Nanobody variants against DNA polymerase III subunit chi

Target, DNA polymerase III subunit chi from an unclassified Gilvimarinus: MTRIDFYVLQSNDTQTRFEFACRLLDKAVKGDHQSVVALNSSQDQSTLEHTLLHFRPETYLPFRSHSDKDSAEPIILDTSGQGPYHDILICLKDELPENFSQYQRVIEIVTQDAHTLKSTRAHWAFFKDRGYPVHHHTV

Starting nanobody, numbered sequentially along the chain: QVQLVETGGGLVQPGGSLRLSCTASGFTLGDLLMTWYRQAPGKQRELVAVIDTGDGSTNYTDSVRGRFTISRDNTKNMVYLQMNSLKPEDTAVYYCNVFGDDSWGQGTQVTVSS

Backbone model:
Amino acid sequence: MTRIDFYVLQSNDTQTRFEFACRLLDKAVKGDHQSVVALNSSQDQSTLEHTLLHFRPETYLPFRSHSDKDSAEPIILDTSGQGPYHDILICLKDELPENFSQYQRVIEIVTQDAHTLKSTRAHWAFFKDRGYPVHHHTV
Amino acid sequence: QVQLVETGGGLVQPGGSLRLSCTASGFTLGDLLMTWYRQAPGKQRELVAVIDTGDGSTNYTDSVRGRFTISRDNTKNMVYLQMNSLKPEDTAVYYCNVFGDDSWGQGTQVTVSS
């Protein structure tokens, strides 16, 4: 059954949310996992791409957009809600992707801004209501 | 009417203890993520501790880990924060809330001073 992890950050800054996602992706790549990041918009995707490219000077995290036809990269950025792979879904999307259950692990990242709190609270309620194993972490 | 009321604050010396209570009315604590926040004068409100009232699992911010304990009693519709080894930097108004809710009670003042 898909495991759900909520990481609750003190920051109310969206850039911090993206930076934390990059730390999780770095760990996932080092563990030979394939990851999908679900995003609200092409603008958010561009922002995350920029964050990934500049995350650490010594680290290159290979990624691609889901809309590209080549699926070889360990990190896929997806705005469609119909991402590939089965290991890890990092949900940065307000609407939970309907295919979330195809993943072994779904990760939610919570910042203290009102919009993210509201959307992640809705996801928490959904997962708890359906009986998924939900874990929470304070960072 | 949905309400969360914080009580149990007071003046305490460094190294002392206090137990805060959060009383919920108008809803039940069933399967919720309940939170304690604090706000010192001139500072932003910060998360202190969380508890899943369904399975009892807890988490804490680093500044309070090992000193504070969040707990719940679902039959009394209450959440607690046991605060031990209090330090002057713990001085703040403490708030209880449901995760993600933007409505705040009056809070309860904790003052740690020699």

Every structure and outcome here reflects a prediction model's view of the interface, not a lab measurement.

1. L33R+G100S changed the binder's Leu33 in CDR1, which lay against target Trp124 and His136, and Gly100 in CDR3, which grazed target Leu117 and Arg121. With these changes introduced, binding was predicted to weaken greatly, so the starting design remained the reference. No reliable binding pose emerged. A charge beside those target rings may have been costly, though neither change was tested alone.

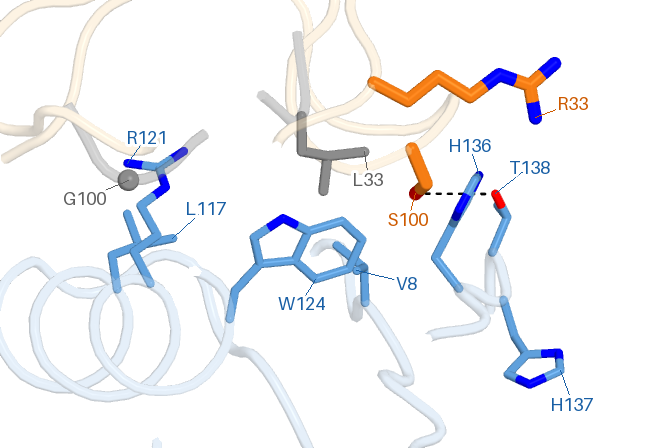
L33R+G100S near target Arg121, Trp124 and His136, with old side chains gray, new ones orange and target residues blue. Only one of the repeated predictions is pictured each time, with dashes for its possible hydrogen bonds; the text goes by what most predictions agree on, which may be fewer bonds.

2. D31N+F99Y changed the binder's Asp31 in CDR1, salt-bridged to target Lys128, and Phe99 in CDR3, nestled against target Val110, Thr120, Arg121 and Trp124. Predicted binding seemed stronger, and this variant became the reference. Asn31 rested against Lys128 without the salt bridge. Tyr99 kept the old ring's contacts, reached target Leu117, hydrogen-bonded to Thr120 and made a backbone hydrogen bond with Arg121. Those additions plausibly outweighed the lost charge pair.

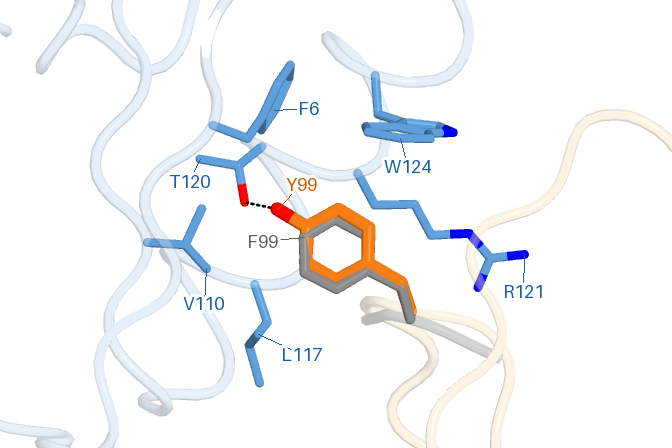
F99Y among target Val110, Leu117, Thr120, Arg121 and Trp124.

3. L32V+N59R changed the binder's Leu32 in CDR1, which brushed target Trp124, and Asn59 in CDR2, which hydrogen-bonded to both backbone and side chain of target His136 and touched target Thr138. Affinity was estimated to be far below the reference's. Val32 stayed peripheral. Arg59 kept the backbone bond but lost the side-chain bond and traded Thr138 for target His137, suggesting that the short amide fitted this strand better.

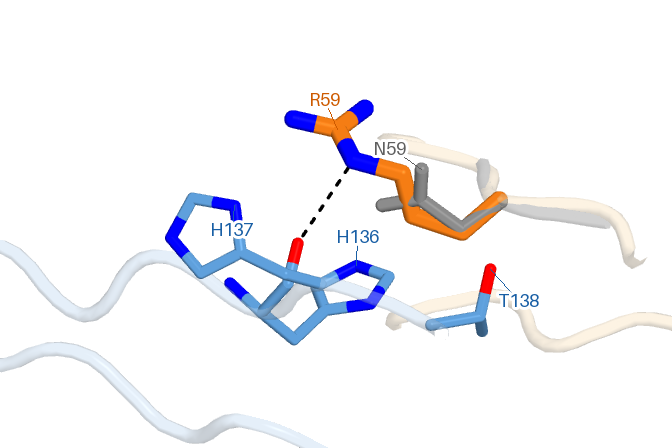
N59R beside target His136, His137 and Thr138.

4. V50I+T58A changed two binder residues in CDR2: Val50, by then against target His136 and Thr138, and Thr58, which hardly reached His136. With this pair introduced, binding was predicted to improve, and both changes were carried forward. Ile50 added a contact with target Val8, Ala58 remained marginal, and binder Tyr99 lost touch with target Trp124. Isoleucine's extra carbon may have filled a gap over the target's strands, although a contribution from Ala58 could not be excluded.

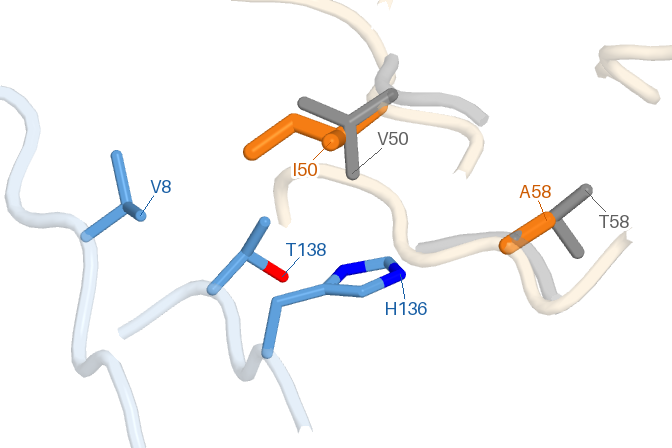
V50I+T58A with target Val8, His136 and Thr138.

5. L32Y+L33F put rings in place of the binder's Leu32, at the edge of target Trp124, and Leu33, against Trp124 and target His136. Modelled binding seemed weaker than for the reference. Tyr32 still made little contact, while Phe33 kept both partners and added target Val134. These contacts did not explain the decline.

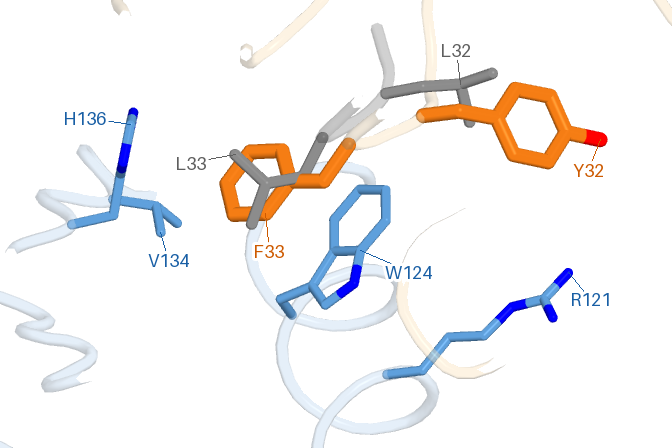
L32Y+L33F near target Trp124, Val134 and His136.

6. S57D+N59L replaced the binder's Ser57 and Asn59, both CDR2 residues hydrogen-bonded to target His136. Affinity was estimated to be much lower than the reference's. Asp57 had no lasting contact, and Leu59 lay along target His136 to Thr138 without hydrogen bonds. Binder Ile50 lost His136 and Thr138, and framework Thr61 lost its bond to target Gln10. A new salt bridge from binder Asp55 to target Lys128 apparently could not offset the disrupted network.

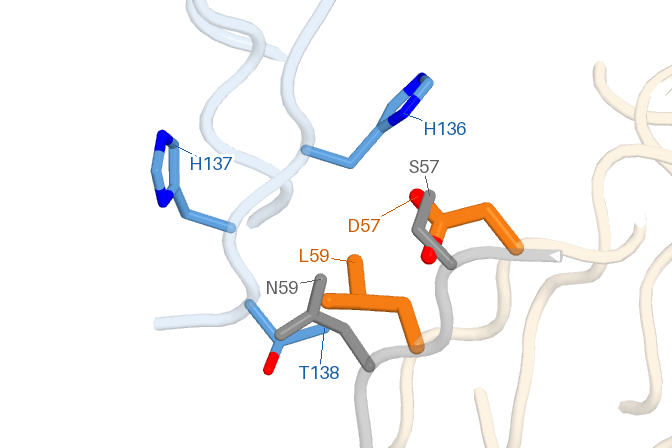
S57D+N59L alongside target His136, His137 and Thr138.

7. L33Q+D52Q changed the binder's Leu33, against target Trp124 and His136, and Asp52 in CDR2, which touched Trp124 and formed a salt bridge with target Lys128. With both glutamines introduced, binding was predicted to weaken sharply. The nanobody could not be placed with confidence. Giving up a hydrophobic contact and a charge pair together was a likely cause.

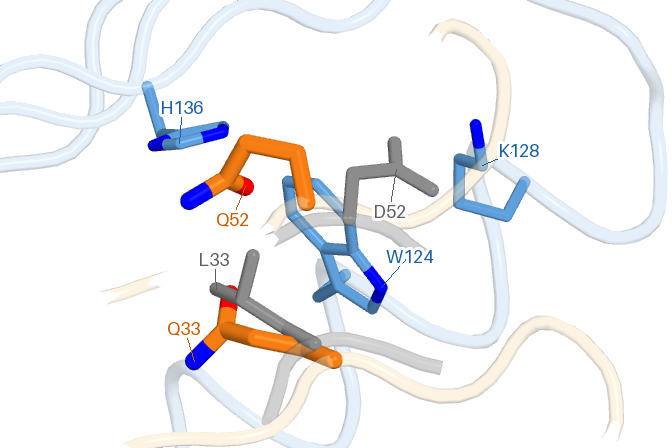
L33Q+D52Q overlaid on the reference pose, with target Trp124, Lys128 and His136.

8. L33Q+G100L paired the same replacement of binder Leu33 with a change at Gly100, which skimmed target Leu117, Lys118 and Arg121. Computed binding seemed far weaker than for the reference, again without a dependable pose. Binder Asp52 was intact this time, which strengthened the suspicion against a polar residue at 33. However, leucine could also have crowded the target helix or restricted a CDR3 bend that glycine allowed.

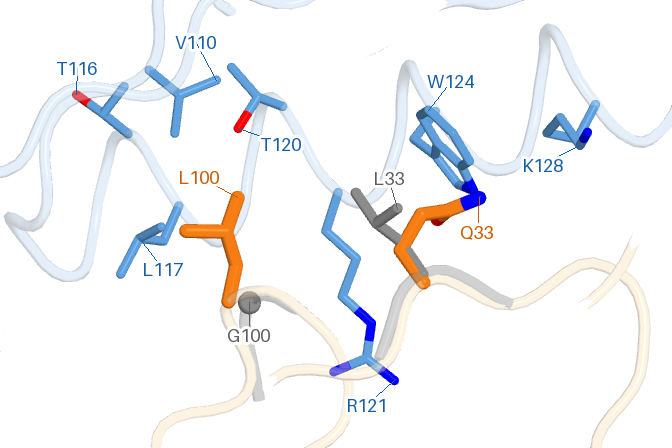
L33Q+G100L laid onto the reference pose, near target Leu117, Arg121 and Trp124.

9. L32Y+Y99F changed the binder's Leu32, scarcely touching target Trp124, and Tyr99, whose contacts included hydrogen bonds with target Thr120 and Arg121. Affinity was estimated to be close to that of the reference, which was retained. Phe99 lost those bonds and target Leu117 but regained Trp124. Tyr32 stayed peripheral, and binder Thr61 lost its bond to target Gln10. Aromatic packing may have roughly compensated for the missing polar contacts.

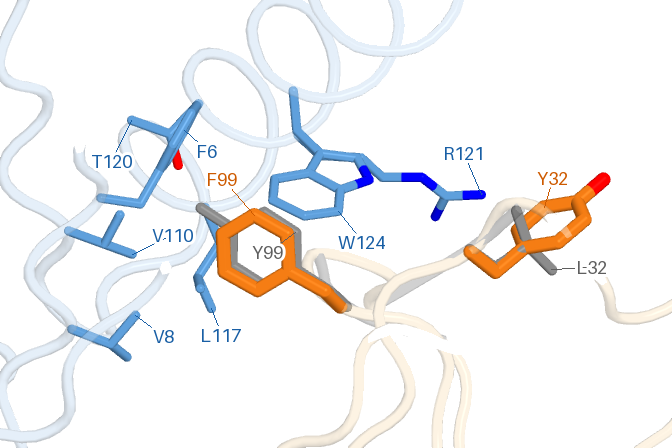
L32Y+Y99F with target Val110, Thr120, Arg121 and Trp124.

10. N31I+L33R changed the binder's Asn31, by then hydrogen-bonded to target Lys128, and Leu33, against target Trp124 and His136. With these introduced, predicted binding fell steeply, and no trustworthy pose was found. Isoleucine's side chain could not supply that hydrogen bond, and the result echoed variant 1, again suggesting that arginine was poorly suited to position 33.

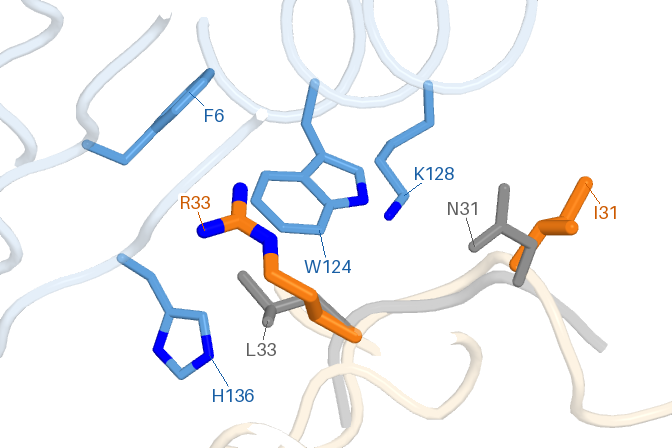
N31I+L33R superimposed on the reference pose, with target Trp124, Lys128 and His136.

11. I50E+G100R placed charges at the binder's Ile50, which contacted target Val8, His136 and Thr138, and Gly100, at the fringe of target Leu117, Lys118 and Arg121. Predicted binding seemed far weaker than for the reference, and the pose was uncertain. Burying glutamate near Val8 would cost favorable contacts with water, while arginine might be repelled by Lys118 and Arg121. Either could have been responsible.

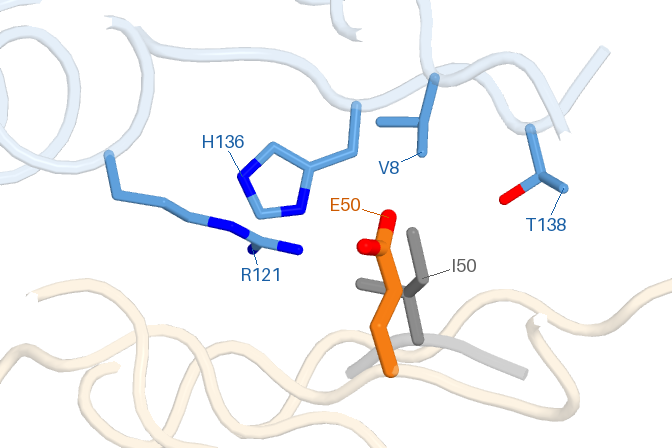
I50E near target Val8, His136 and Thr138.

12. I50S+D101E changed the same binder Ile50 along with Asp101 in CDR3, which was salt-bridged to target Arg121. Affinity was estimated to be lower than the reference's. Glu101 kept the bridge, and Ser50 hydrogen-bonded to target His136 and Thr138 but lost target Val8. Some contacts appeared elsewhere, yet binder Ser57 lost its bonds to His136 and binder Asn59 lost its bond to that side chain. The new hydrogen bonds may have come at the expense of better ones.

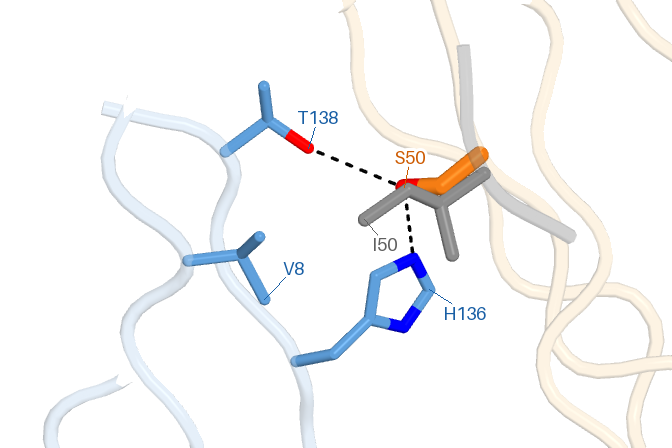
I50S beside target Val8, His136 and Thr138.

13. S57T+N59H enlarged the binder's Ser57 and Asn59, the hydrogen-bond partners of target His136, while keeping both polar. With this pair introduced, binding was expected to weaken greatly. Thr57 merely leaned on His136. His59 kept the bond to its backbone but not its side chain, and binder Thr61 lost its bond to target Gln10. Exact geometry appeared to matter here as well as polarity.

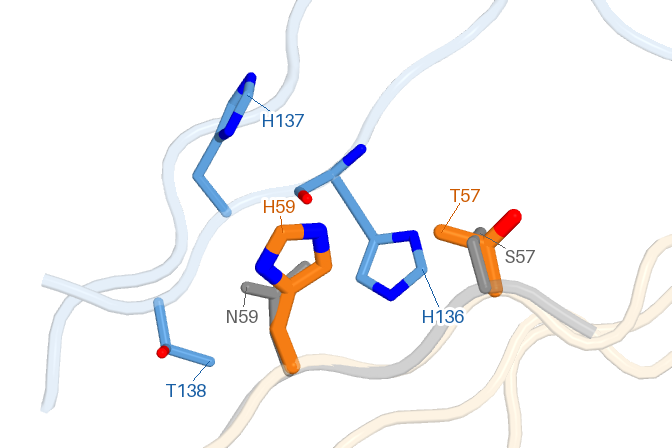
S57T+N59H with target His136, His137 and Thr138.

14. L33F+Y99F changed the binder's Leu33, against target Trp124 and His136, and Tyr99, against target Val110, Leu117, Thr120 and Arg121. Modelled binding seemed stronger, making this the new reference. Phe33 added target Lys128 and Val134, while Phe99 dropped the hydrogen bonds and settled against target Val8, Val110, Leu117 and Trp124. Binder Leu32 and Val98 also closed onto Trp124, although Ile50 lost its packing. Fuller enclosure of Trp124 was a plausible reason for the gain. Neither change had produced a gain alongside L32Y, so their value probably depended on their neighbors.

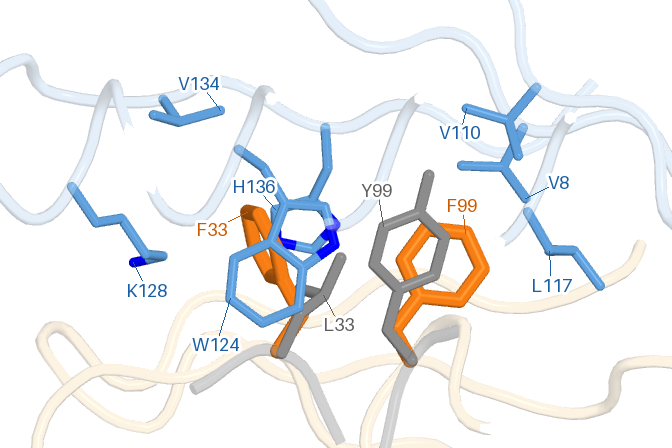
L33F+Y99F among target Val8, Val110, Leu117, Trp124, Lys128 and Val134.

15. V98E+G100I changed two binder residues in CDR3: Val98, now against target Trp124, and Gly100, lightly touching target Leu117, Lys118 and Arg121. Affinity was estimated to be far below the reference's, with no convincing pose. Glutamate may have spoiled the hydrophobic cluster, or branched isoleucine may have distorted the loop.

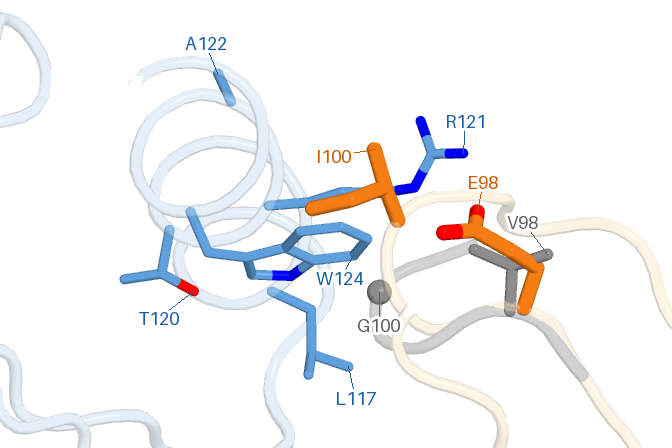
V98E+G100I overlaid on the reference pose, near target Leu117, Arg121 and Trp124.

16. I50Y+N59Q changed the binder's Ile50, by now only grazing target His136 and Thr138, and Asn59, still hydrogen-bonded to His136. With these introduced, binding was predicted to become much weaker, and the complex had no well-defined arrangement. Tyrosine may have been too bulky, and glutamine's extra methylene could have pushed the amide out of position.

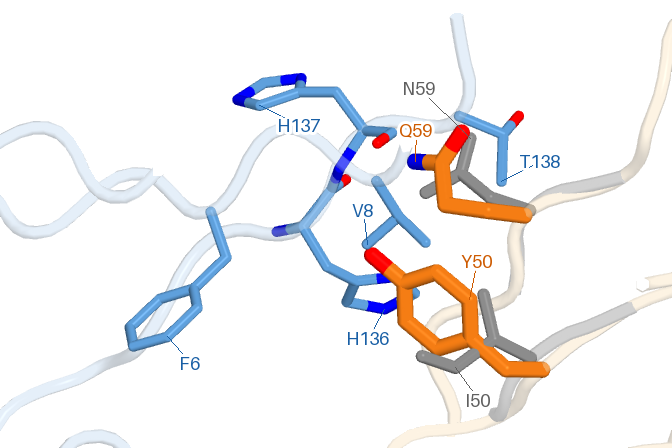
I50Y+N59Q laid onto the reference pose, with target Val8, His136 and Thr138.

Variant 14 was the best overall and was predicted to bind far better than the start, with a confidently modelled interface. It carried D31N+L33F+V50I+T58A, with position 99 back at the original phenylalanine.

Final sequence: QVQLVETGGGLVQPGGSLRLSCTASGFTLGNLFMTWYRQAPGKQRELVAIIDTGDGSANYTDSVRGRFTISRDNTKNMVYLQMNSLKPEDTAVYYCNVFGDDSWGQGTQVTVSS

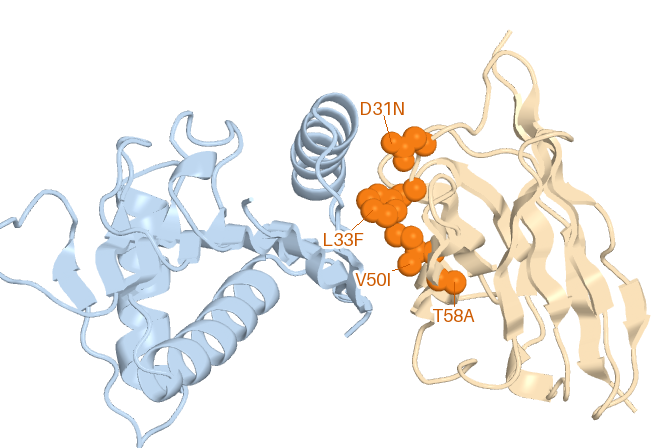
The whole final complex, with the target pale blue, the binder pale orange and side chains that differ from the start as orange spheres.

For this target, the predictions favored hydrophobic packing around its Trp124, supplied by binder Phe33 and Phe99 with Leu32 and Val98 alongside. They also favored small, precisely placed polar side chains, binder Ser57 and Asn59, at target His136. Binder Asp52 and Asn31 engaged target Lys128, while framework Tyr37, Leu47, Tyr60 and Thr61 provided hydrogen bonds to target Gln112, Gln10 and Thr138. At binder position 50, a medium aliphatic side chain fared best.

The predictions disfavored variants with polar or charged residues at binder positions 33, 50 or 98, or with replacements for Asp52, Ser57, Asn59 or Gly100. Because changes always came in pairs, these preferences were inferences, best supported at repeatedly varied positions such as 33, 59 and 100.